A minibinder against a Flavihumibacter response regulator

Target sequence: MEILERNIDKPAGGNMNRSFKVFLGEDDLDDQDFFKEAFESLDHDYEVSCFTNGKVLLEYLQRLDDSQLPSLIVLDYNLPLMNGSEILKMLAETNRYHKIPKLIWSTSSSPAFRKSCLENGAADYLVKPSDVDGLVRIGKKMKEYISH

Starting binder sequence: GEALEQALAAFAEIERLLDSGEIDPGAAARRLLYVAFPFRYAPDGDPEDRRQVRRVRRRVRRRVEERRRQ

Structure prediction before any mutation:
Amino acid sequence: MEILERNIDKPAGGNMNRSFKVFLGEDDLDDQDFFKEAFESLDHDYEVSCFTNGKVLLEYLQRLDDSQLPSLIVLDYNLPLMNGSEILKMLAETNRYHKIPKLIWSTSSSPAFRKSCLENGAADYLVKPSDVDGLVRIGKKMKEYISH
Amino acid sequence: GEALEQALAAFAEIERLLDSGEIDPGAAARRLLYVAFPFRYAPDGDPEDRRQVRRVRRRVRRRVEERRRQ
Repeated sequence: MEILERNIDKPAGGNMNRSFKVFLGEDDLDDQDFFKEAFESLDHDYEVSCFTNGKVLLEYLQRLDDSQLPSLIVLDYNLPLMNGSEILKMLAETNRYHKIPKLIWSTSSSPAFRKSCLENGAADYLVKPSDVDGLVRIGKKMKEYISH
Repeated sequence: GEALEQALAAFAEIERLLDSGEIDPGAAARRLLYVAFPFRYAPDGDPEDRRQVRRVRRRVRRRVEERRRQ
């Protein structure tokens, strides 16, 4: 399924091999769509793949060659079975993913959740916005982690 | 309801503007977000309205992606 998505999602008129890949762990279909549309609508060089739970995301990562790894991983804190902080911990068990920035994207502003995620390797903890302008601003902020 | 009918009409207008070339794919994608976003953050909203808005938005979004590839 994910292979078909990559083959379909080609940037127009550009170098197809230069898209920055973003993996989103998110089980809410609307939040998936809003993230994807906000992130991709900002410009031309990003491709978002969505995963509904951490196990699927982790298994997919294991199947990739290093050249296919994403440039950014974004995780909803509230994923089924395994919360975002637990997924971060699993990602940290190997050096393979250490260069990939990892962000949490959550409805909760809990200081305890934020602290736990940062301690387990998140580069930032972002609260889901309440309006579209906020969504656009967060997309721009997330892109900063990709390009330094 | 009235909110749903307004959203569906807005999606149809975005699609028309995209097809005629009056707005670019990026602008169309942004307008889709503005139309759909209130249905995500309406906890009292009808779940069926939310699903219908998502369905129509996704259809129009596919048209946006096709135009971006041209």

The target was a putative two-component response regulator from Flavihumibacter, possibly a single domain of it. Its site combined an acidic stretch (Asp28, Asp30, Asp31, Asp33 and Glu37) with the nonpolar side chains of Phe34, Val132 and Leu135. The 70-residue binder covered the nonpolar patch with its second helix and met the acids with arginines, mostly from its third. All structures and outcomes here were computed, and none was tested by experiment. Each candidate was made from the best design so far, called the template, and compared with it.

The first candidate carried p.Leu33His, in the binder's second helix, where leucine had rested against target Phe34 and Glu37. Once the swap was introduced, the predicted interaction weakened sharply. No reliable binding arrangement emerged, and the polar imidazole was probably a poor substitute for a hydrocarbon beside Phe34.

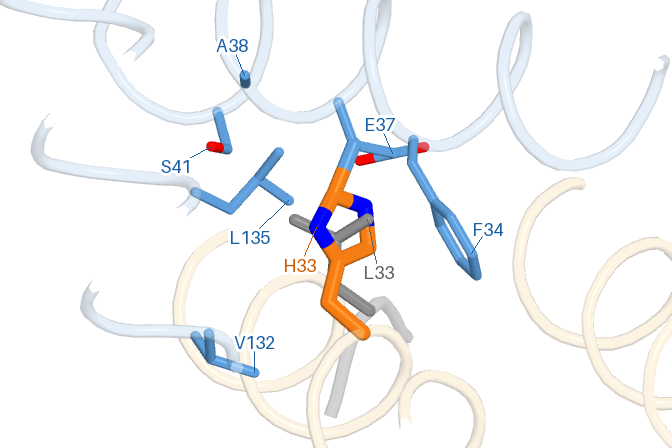
The p.Leu33His swap near target Phe34, Glu37 and Val132, with the old side chain gray, the new one orange and target residues blue. Throughout, dashed lines are the polar contacts of just the one model drawn; the discussion ignores those that don't recur across predictions.

In the same helix, p.Arg30Val replaced an arginine with no lasting target contact. As a result of the swap, predicted affinity increased, and the candidate became the template. Valine made no lasting contact either, so direct interactions did not explain the gain.

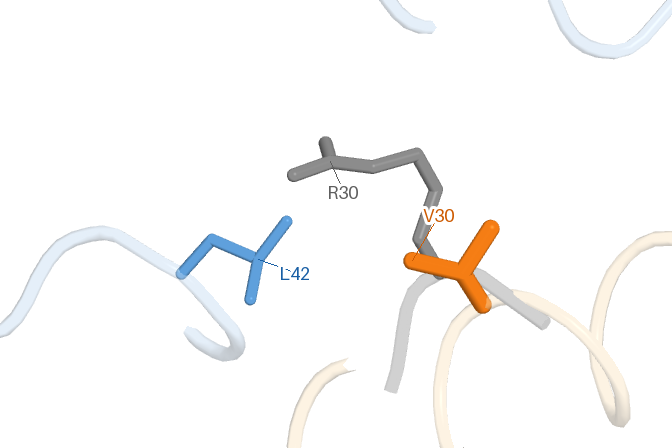
The p.Arg30Val swap with target Leu42.

The pair p.Arg54Lys/p.Glu65Trp altered the third helix. Arg54 had touched target Leu29 and formed a salt bridge with Asp30, while Glu65 had no regular partner. This variant's predicted affinity sank far below the template's, and the complex could not be modelled with confidence. Lysine keeps the charge but lacks arginine's broad hydrogen-bonding group, although the bulky tryptophan could also have been responsible.

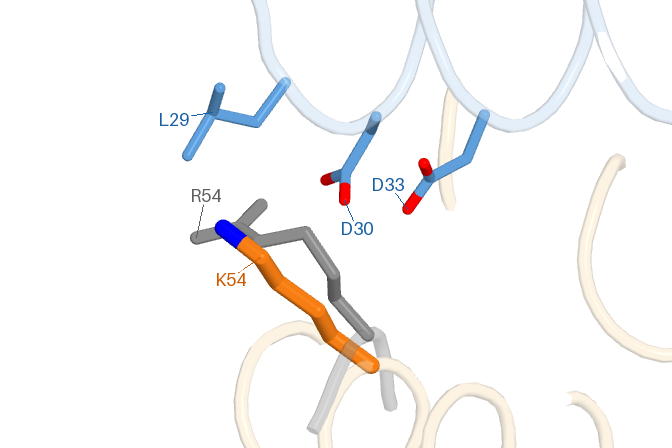
The p.Arg54Lys swap with target Leu29, Asp30 and Asp33.

Further along that helix, p.Arg57Gln replaced an arginine that had formed salt bridges with target Asp33 and Glu37. With glutamine swapped in, the design ended up a much weaker binder in the prediction. It had no dependable placement on the target, suggesting that a neutral amide could not replace a positive charge between these carboxylates.

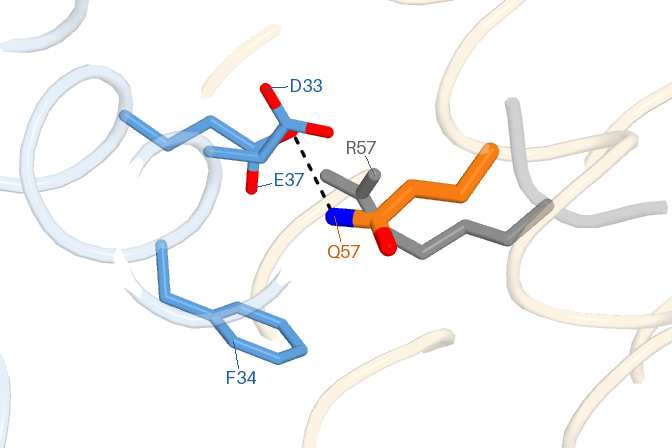
The p.Arg57Gln swap with target Asp33, Phe34 and Glu37.

The swap p.Phe37Met concerned a second-helix ring that had lain against target Phe34, Ser130, Asp131 and Val132. Due to this change, the modelled interaction was reinforced, and the candidate became the template. Methionine kept the same partners, so the contacts gave no clear explanation, though its flexible nonpolar chain may have fitted them more comfortably than a rigid ring.

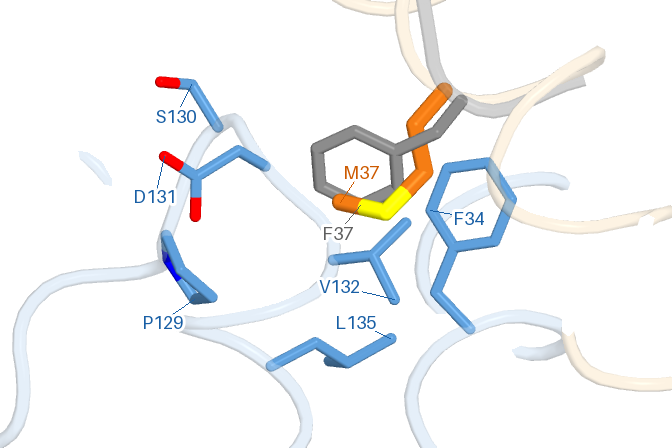
The p.Phe37Met swap among target Phe34, Ser130, Asp131 and Val132.

In p.Asp24Thr/p.Tyr34Arg, the binder's loop aspartate had made no persistent contact, and its helical tyrosine had touched target Val132. The mutant was expected to bind more avidly than the template, and both swaps were kept. Arg34 preserved the Val132 contact and added a salt bridge with target Asp133, while Thr24 had no firm partner. Binder Tyr41 gained contact with target Phe34 but lost a hydrogen bond to the Pro129 backbone. A more positive binder plausibly suited the acidic surface, but neither swap could be credited alone.

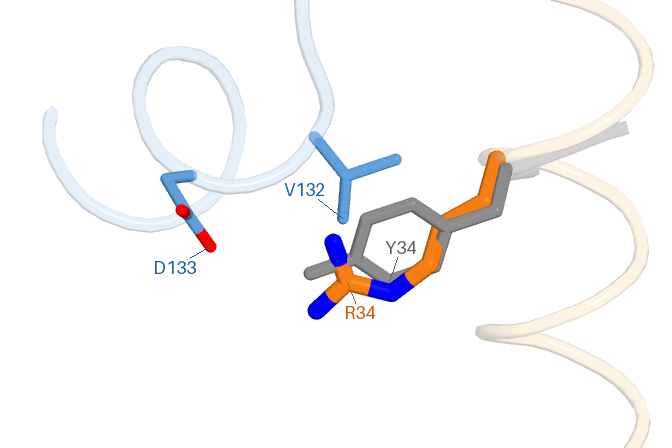
The p.Tyr34Arg swap with target Val132 and Asp133.

Next came p.Arg40Leu, in the second helix. The arginine had formed salt bridges with target Asp28 and Asp31 and touched Asp30 and Phe34, while lying near the like charge of Lys128. Once leucine was introduced, the predicted interaction weakened greatly. Leucine retained only Phe34, and binder Arg50 also lost its bridges to Asp28 and Asp30. Pairing with the aspartates apparently mattered more than any repulsion from Lys128.

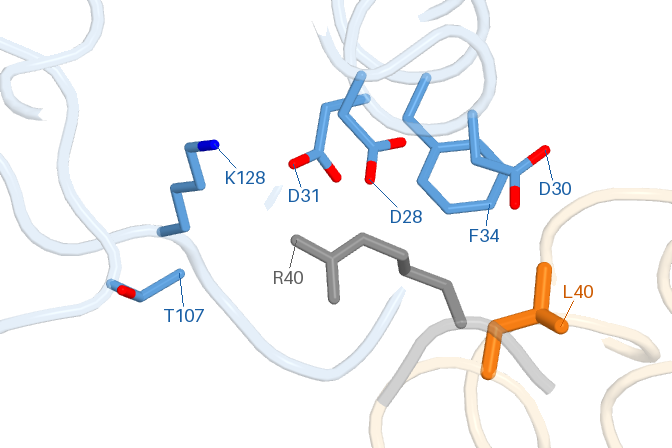
The p.Arg40Leu swap with target Asp28, Asp31, Phe34 and Lys128.

The swap p.Gly45Asn changed a binder loop residue with no sustained target contact. As a result, computed affinity increased, and this candidate became the template. Asn45 also stayed clear of the target, but elsewhere binder Val30 reached target Met1, Met37 reached Pro129 and Arg54 lay against Asp30, while the bridge from Arg34 to Asp133 disappeared. The effect was presumably indirect, perhaps through the shape of the loop.

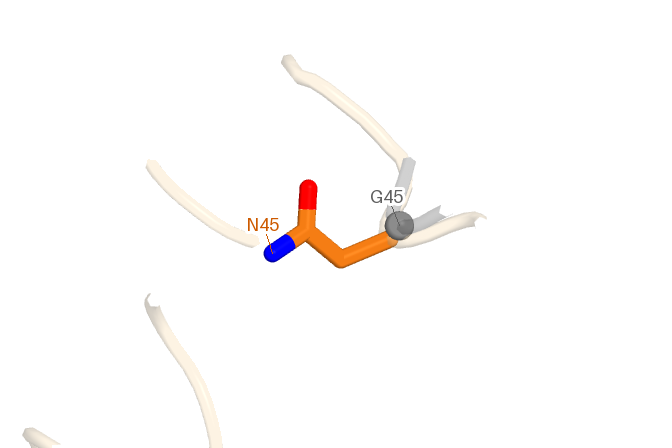
The p.Gly45Asn swap, with the old binder overlaid on the new pose and no target residue near enough to draw.

The pair p.Ala27Asn/p.Arg50Tyr replaced a second-helix alanine that grazed target Glu5 and a third-helix arginine that bridged Asp28 and Asp30. The variant's predicted affinity fell far below the template's. Asn27 found no partner, and Tyr50 touched and hydrogen-bonded to Asp30. The binder shifted, losing hydrogen bonds that the template made from Thr24 and the Gly26 backbone to target Asp9. The missing charge at position 50 was a likely cause, though the swaps were not separated here.

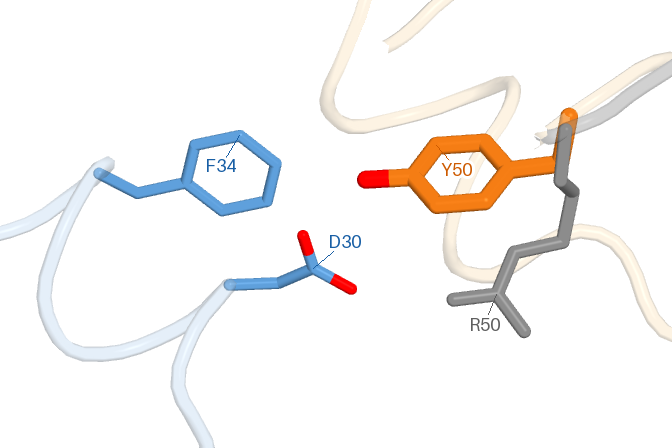
The p.Arg50Tyr swap with target Asp30 and Phe34, the old binder overlaid on the new pose.

In the third helix, p.Val60Ile enlarged a residue that had not engaged the target. With isoleucine swapped in, the design was predicted to bind much like the template, which was retained. The extra methylene likewise found no partner, which probably explained its indifference.

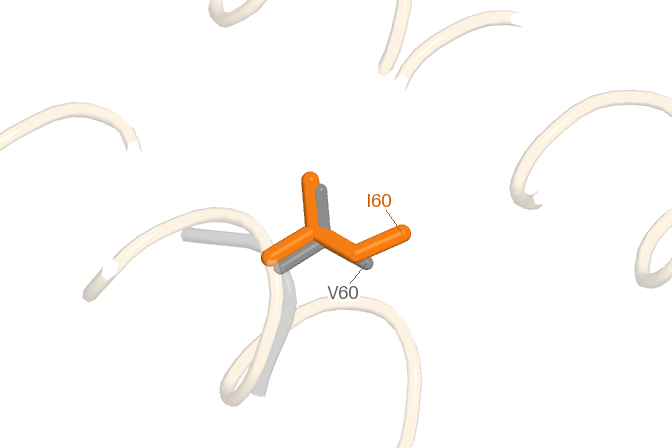
The p.Val60Ile swap, with no target residue close enough to be shown.

The swap p.Ala27Glu returned to the alanine that brushed target Glu5. The modelled interaction was essentially undisturbed, and the template stood. Glu27 made no stable contact, and binder Arg34 lost its touch on target Met1. At this edge of the site, the added acid could presumably point into solvent.

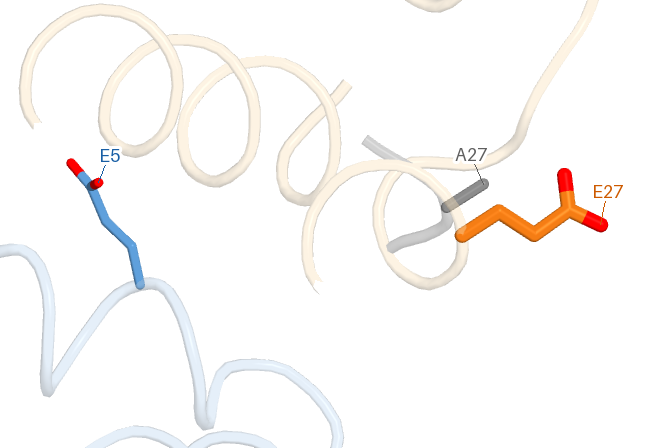
The p.Ala27Glu swap with target Glu5.

The pair p.Arg34Met/p.Arg61Tyr exchanged binder arginines in both contact helices. Arg34 had touched target Met1 and Val132, and Arg61 had formed a salt bridge with Glu37. The mutant was expected to bind far less avidly than the template. Met34 kept only Val132, while Tyr61 lay against Asp33 and Glu37 and hydrogen-bonded to the latter. The binder moved and lost its bonds to Asp9. Reduced positive charge may have been responsible, but the loss could not be assigned to either swap.

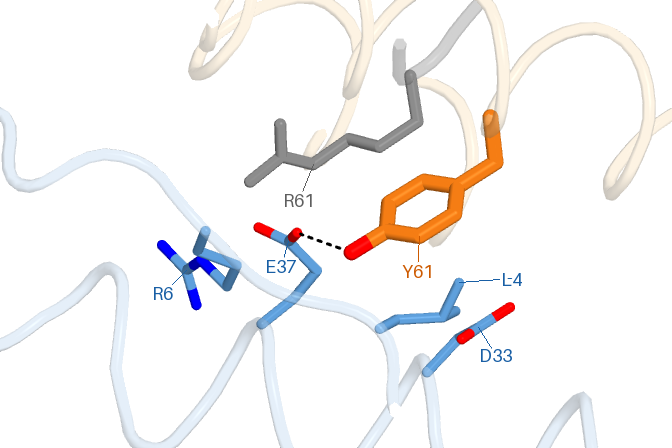
The p.Arg61Tyr swap with target Asp33 and Glu37.

With p.Leu33Lys, the change fell on a leucine that now touched target Phe34, Glu37 and Val132. Once lysine was introduced, the predicted interaction weakened severely, and no credible complex was obtained. Although Glu37 offered an opposite charge, lysine fared as histidine had, suggesting that this position needed a nonpolar side chain.

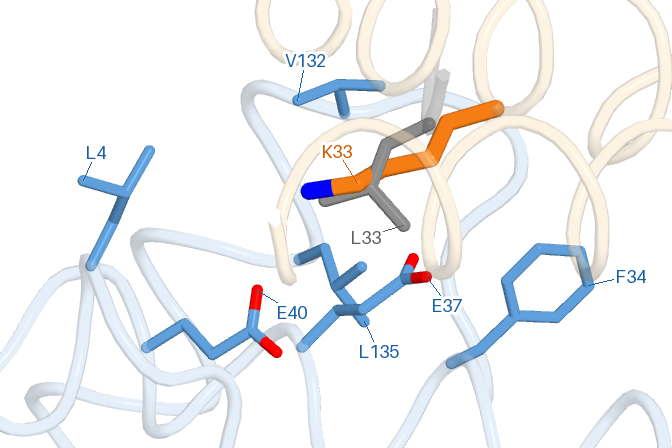
The p.Leu33Lys swap among target Phe34, Glu37, Val132 and Leu135.

The swap p.Arg50Trp altered, on its own, the arginine paired with target Asp28 and Asp30. As a result, predicted affinity decreased. Tryptophan hydrogen-bonded to Asp30 and touched Phe34, but the binder shifted and again let go of Asp9. As with tyrosine, an aromatic hydrogen-bond donor seemed unable to make up for the salt bridges.

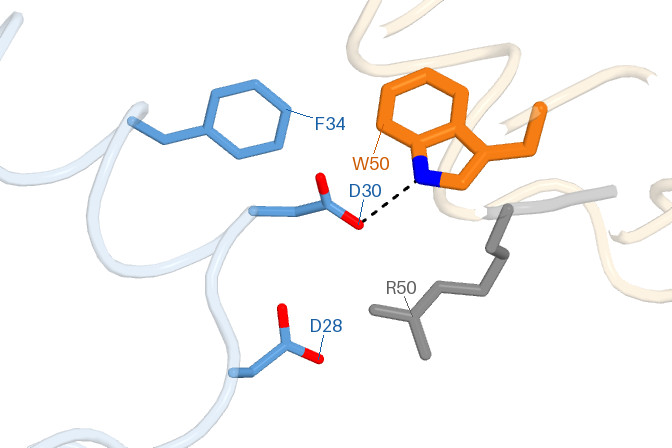
The p.Arg50Trp swap with target Asp28, Asp30 and Phe34.

The pair p.Val30Phe/p.Met37Glu changed the second helix. Val30 by now lay against target Met1, Leu4 and Glu5, and Met37 against Phe34, Pro129, Ser130, Asp131, Val132 and Leu135. This variant's computed affinity dropped far below the template's. The binder was displaced, with Phe30 only skimming Val132 and Val136. Binder Glu37 hydrogen-bonded to the Val132 backbone but sat near the like charge of Asp131 and lost Phe34 and Leu135. Repulsion and poorer nonpolar contact were plausible causes, as was the bulk of Phe30.

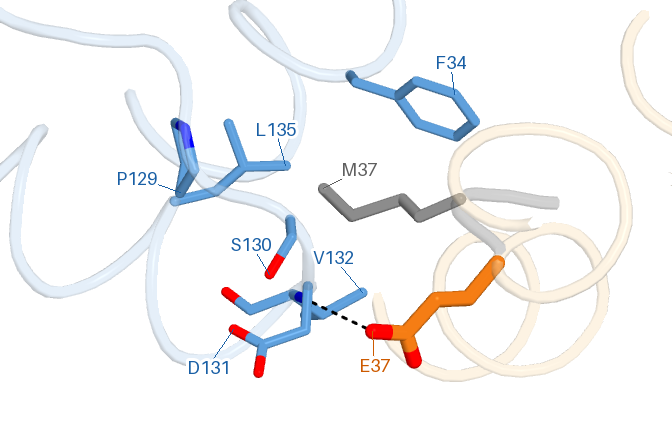
The p.Met37Glu swap among target Phe34, Asp131, Val132 and Leu135.

In p.Arg40Lys/p.Arg68Leu, Arg40 had bridged target Asp28 and Asp31, while Arg68, near the binder's end, had touched Ile8 and hydrogen-bonded to the Lys10 backbone. With both swapped in, the design ended up a weaker predicted binder. Lys40 kept the salt bridges, and Leu68 kept Ile8 but lost the hydrogen bond. Either that missing bond or lysine's different geometry could have accounted for the decline.

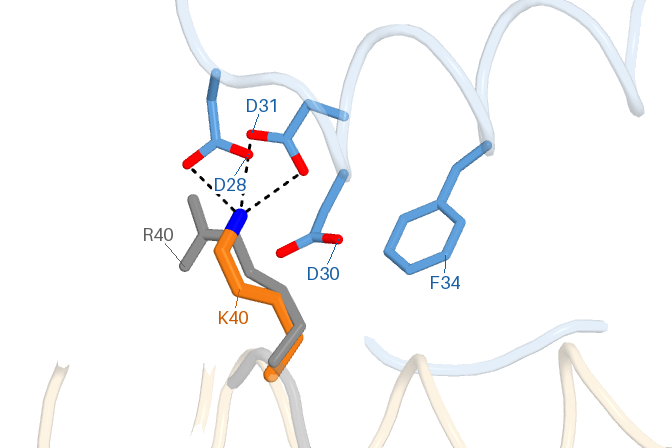
The p.Arg40Lys swap with target Asp28, Asp30, Asp31 and Phe34.

The swap p.Ala27Pro again replaced the alanine in faint contact with target Glu5. The predicted interaction was left about as it was, and the template remained. Proline made no lasting contact, and was probably tolerated because the position lay near the start of the helix, where its ring costs little.

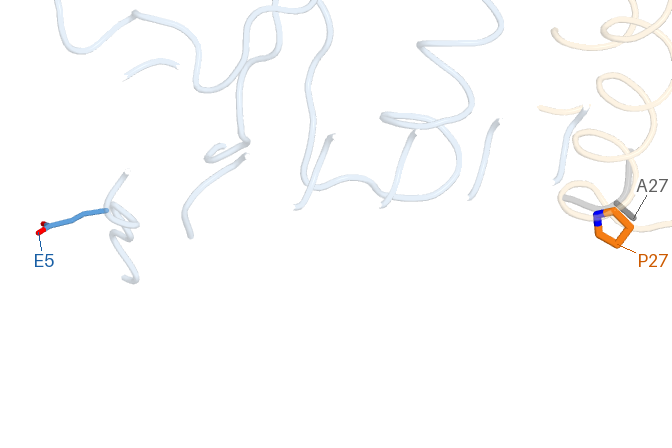
The p.Ala27Pro swap with target Glu5.

In the second helix, p.Tyr41His replaced a tyrosine that had hydrogen-bonded to target Asp31 and touched Phe34 and Ser130. The mutant was expected to bind about as well as the template and was not adopted. Histidine kept Ser130 and hydrogen-bonded to the Pro129 backbone instead, so one polar contact may have compensated for another.

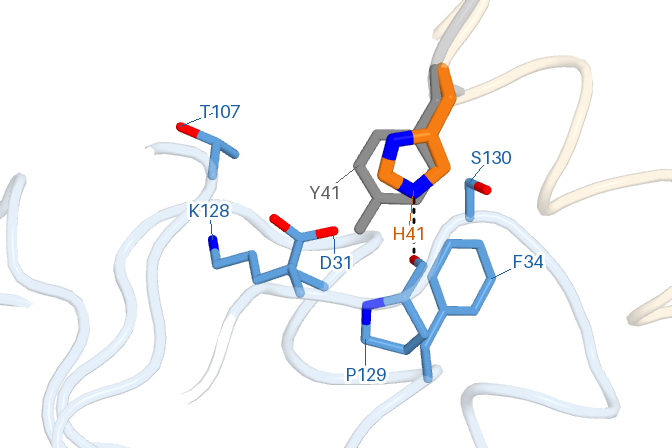
The p.Tyr41His swap with target Asp31, Phe34, Pro129 and Ser130.

The best design overall carried p.Asp24Thr/p.Arg30Val/p.Tyr34Arg/p.Phe37Met/p.Gly45Asn. Its interface was modelled with confidence, and it was predicted to bind far better than the starting design.

Final binder sequence: GEALEQALAAFAEIERLLDSGEITPGAAAVRLLRVAMPFRYAPDNDPEDRRQVRRVRRRVRRRVEERRRQ

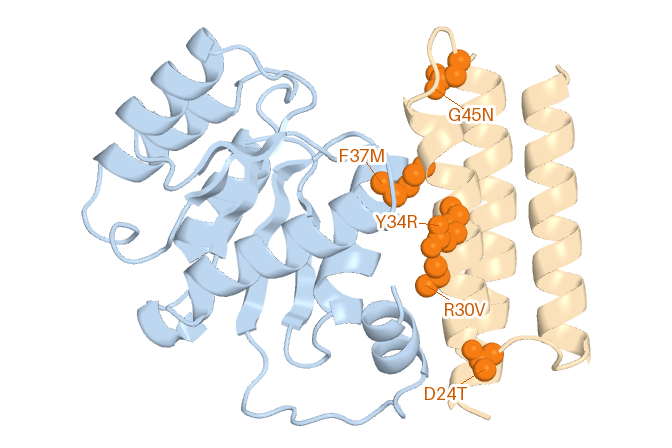
The final complex, with the target pale blue, the binder pale orange and the side chains that differ from the start as orange spheres.

The predictions favored a nonpolar center flanked by positive charge. At the center, binder Leu33 and Met37 covered target Phe34 and Val132. Histidine and lysine at position 33 were strongly disfavored. Methionine was preferred to phenylalanine at position 37, and an acid there, beside target Asp131, appeared in a much poorer pair.

Against the target's acids, the predictions favored binder Arg40 for Asp28 and Asp31, Arg50 for Asp28 and Asp30, and Arg57 for Asp30 and Asp33. Neutral replacements at each lowered predicted affinity, even when they offered hydrogen bonds. Arg54, Arg61 and Arg68 also appeared worth keeping, though they were changed only in pairs, and neither candidate with lysine in place of arginine matched its template.

At the rim, the favored design placed binder Val30 and Arg34 against the target's amino-terminal region and hydrogen-bonded Thr24 and Gly26 to Asp9, bonds lost in several poorer, shifted complexes. Asn45 helped without touching the target, while positions 27, 41 and 60 tolerated the single swaps tried. The changes the predictions most consistently disfavored were polar groups in the nonpolar center and loss of positive charge opposite the acidic stretch.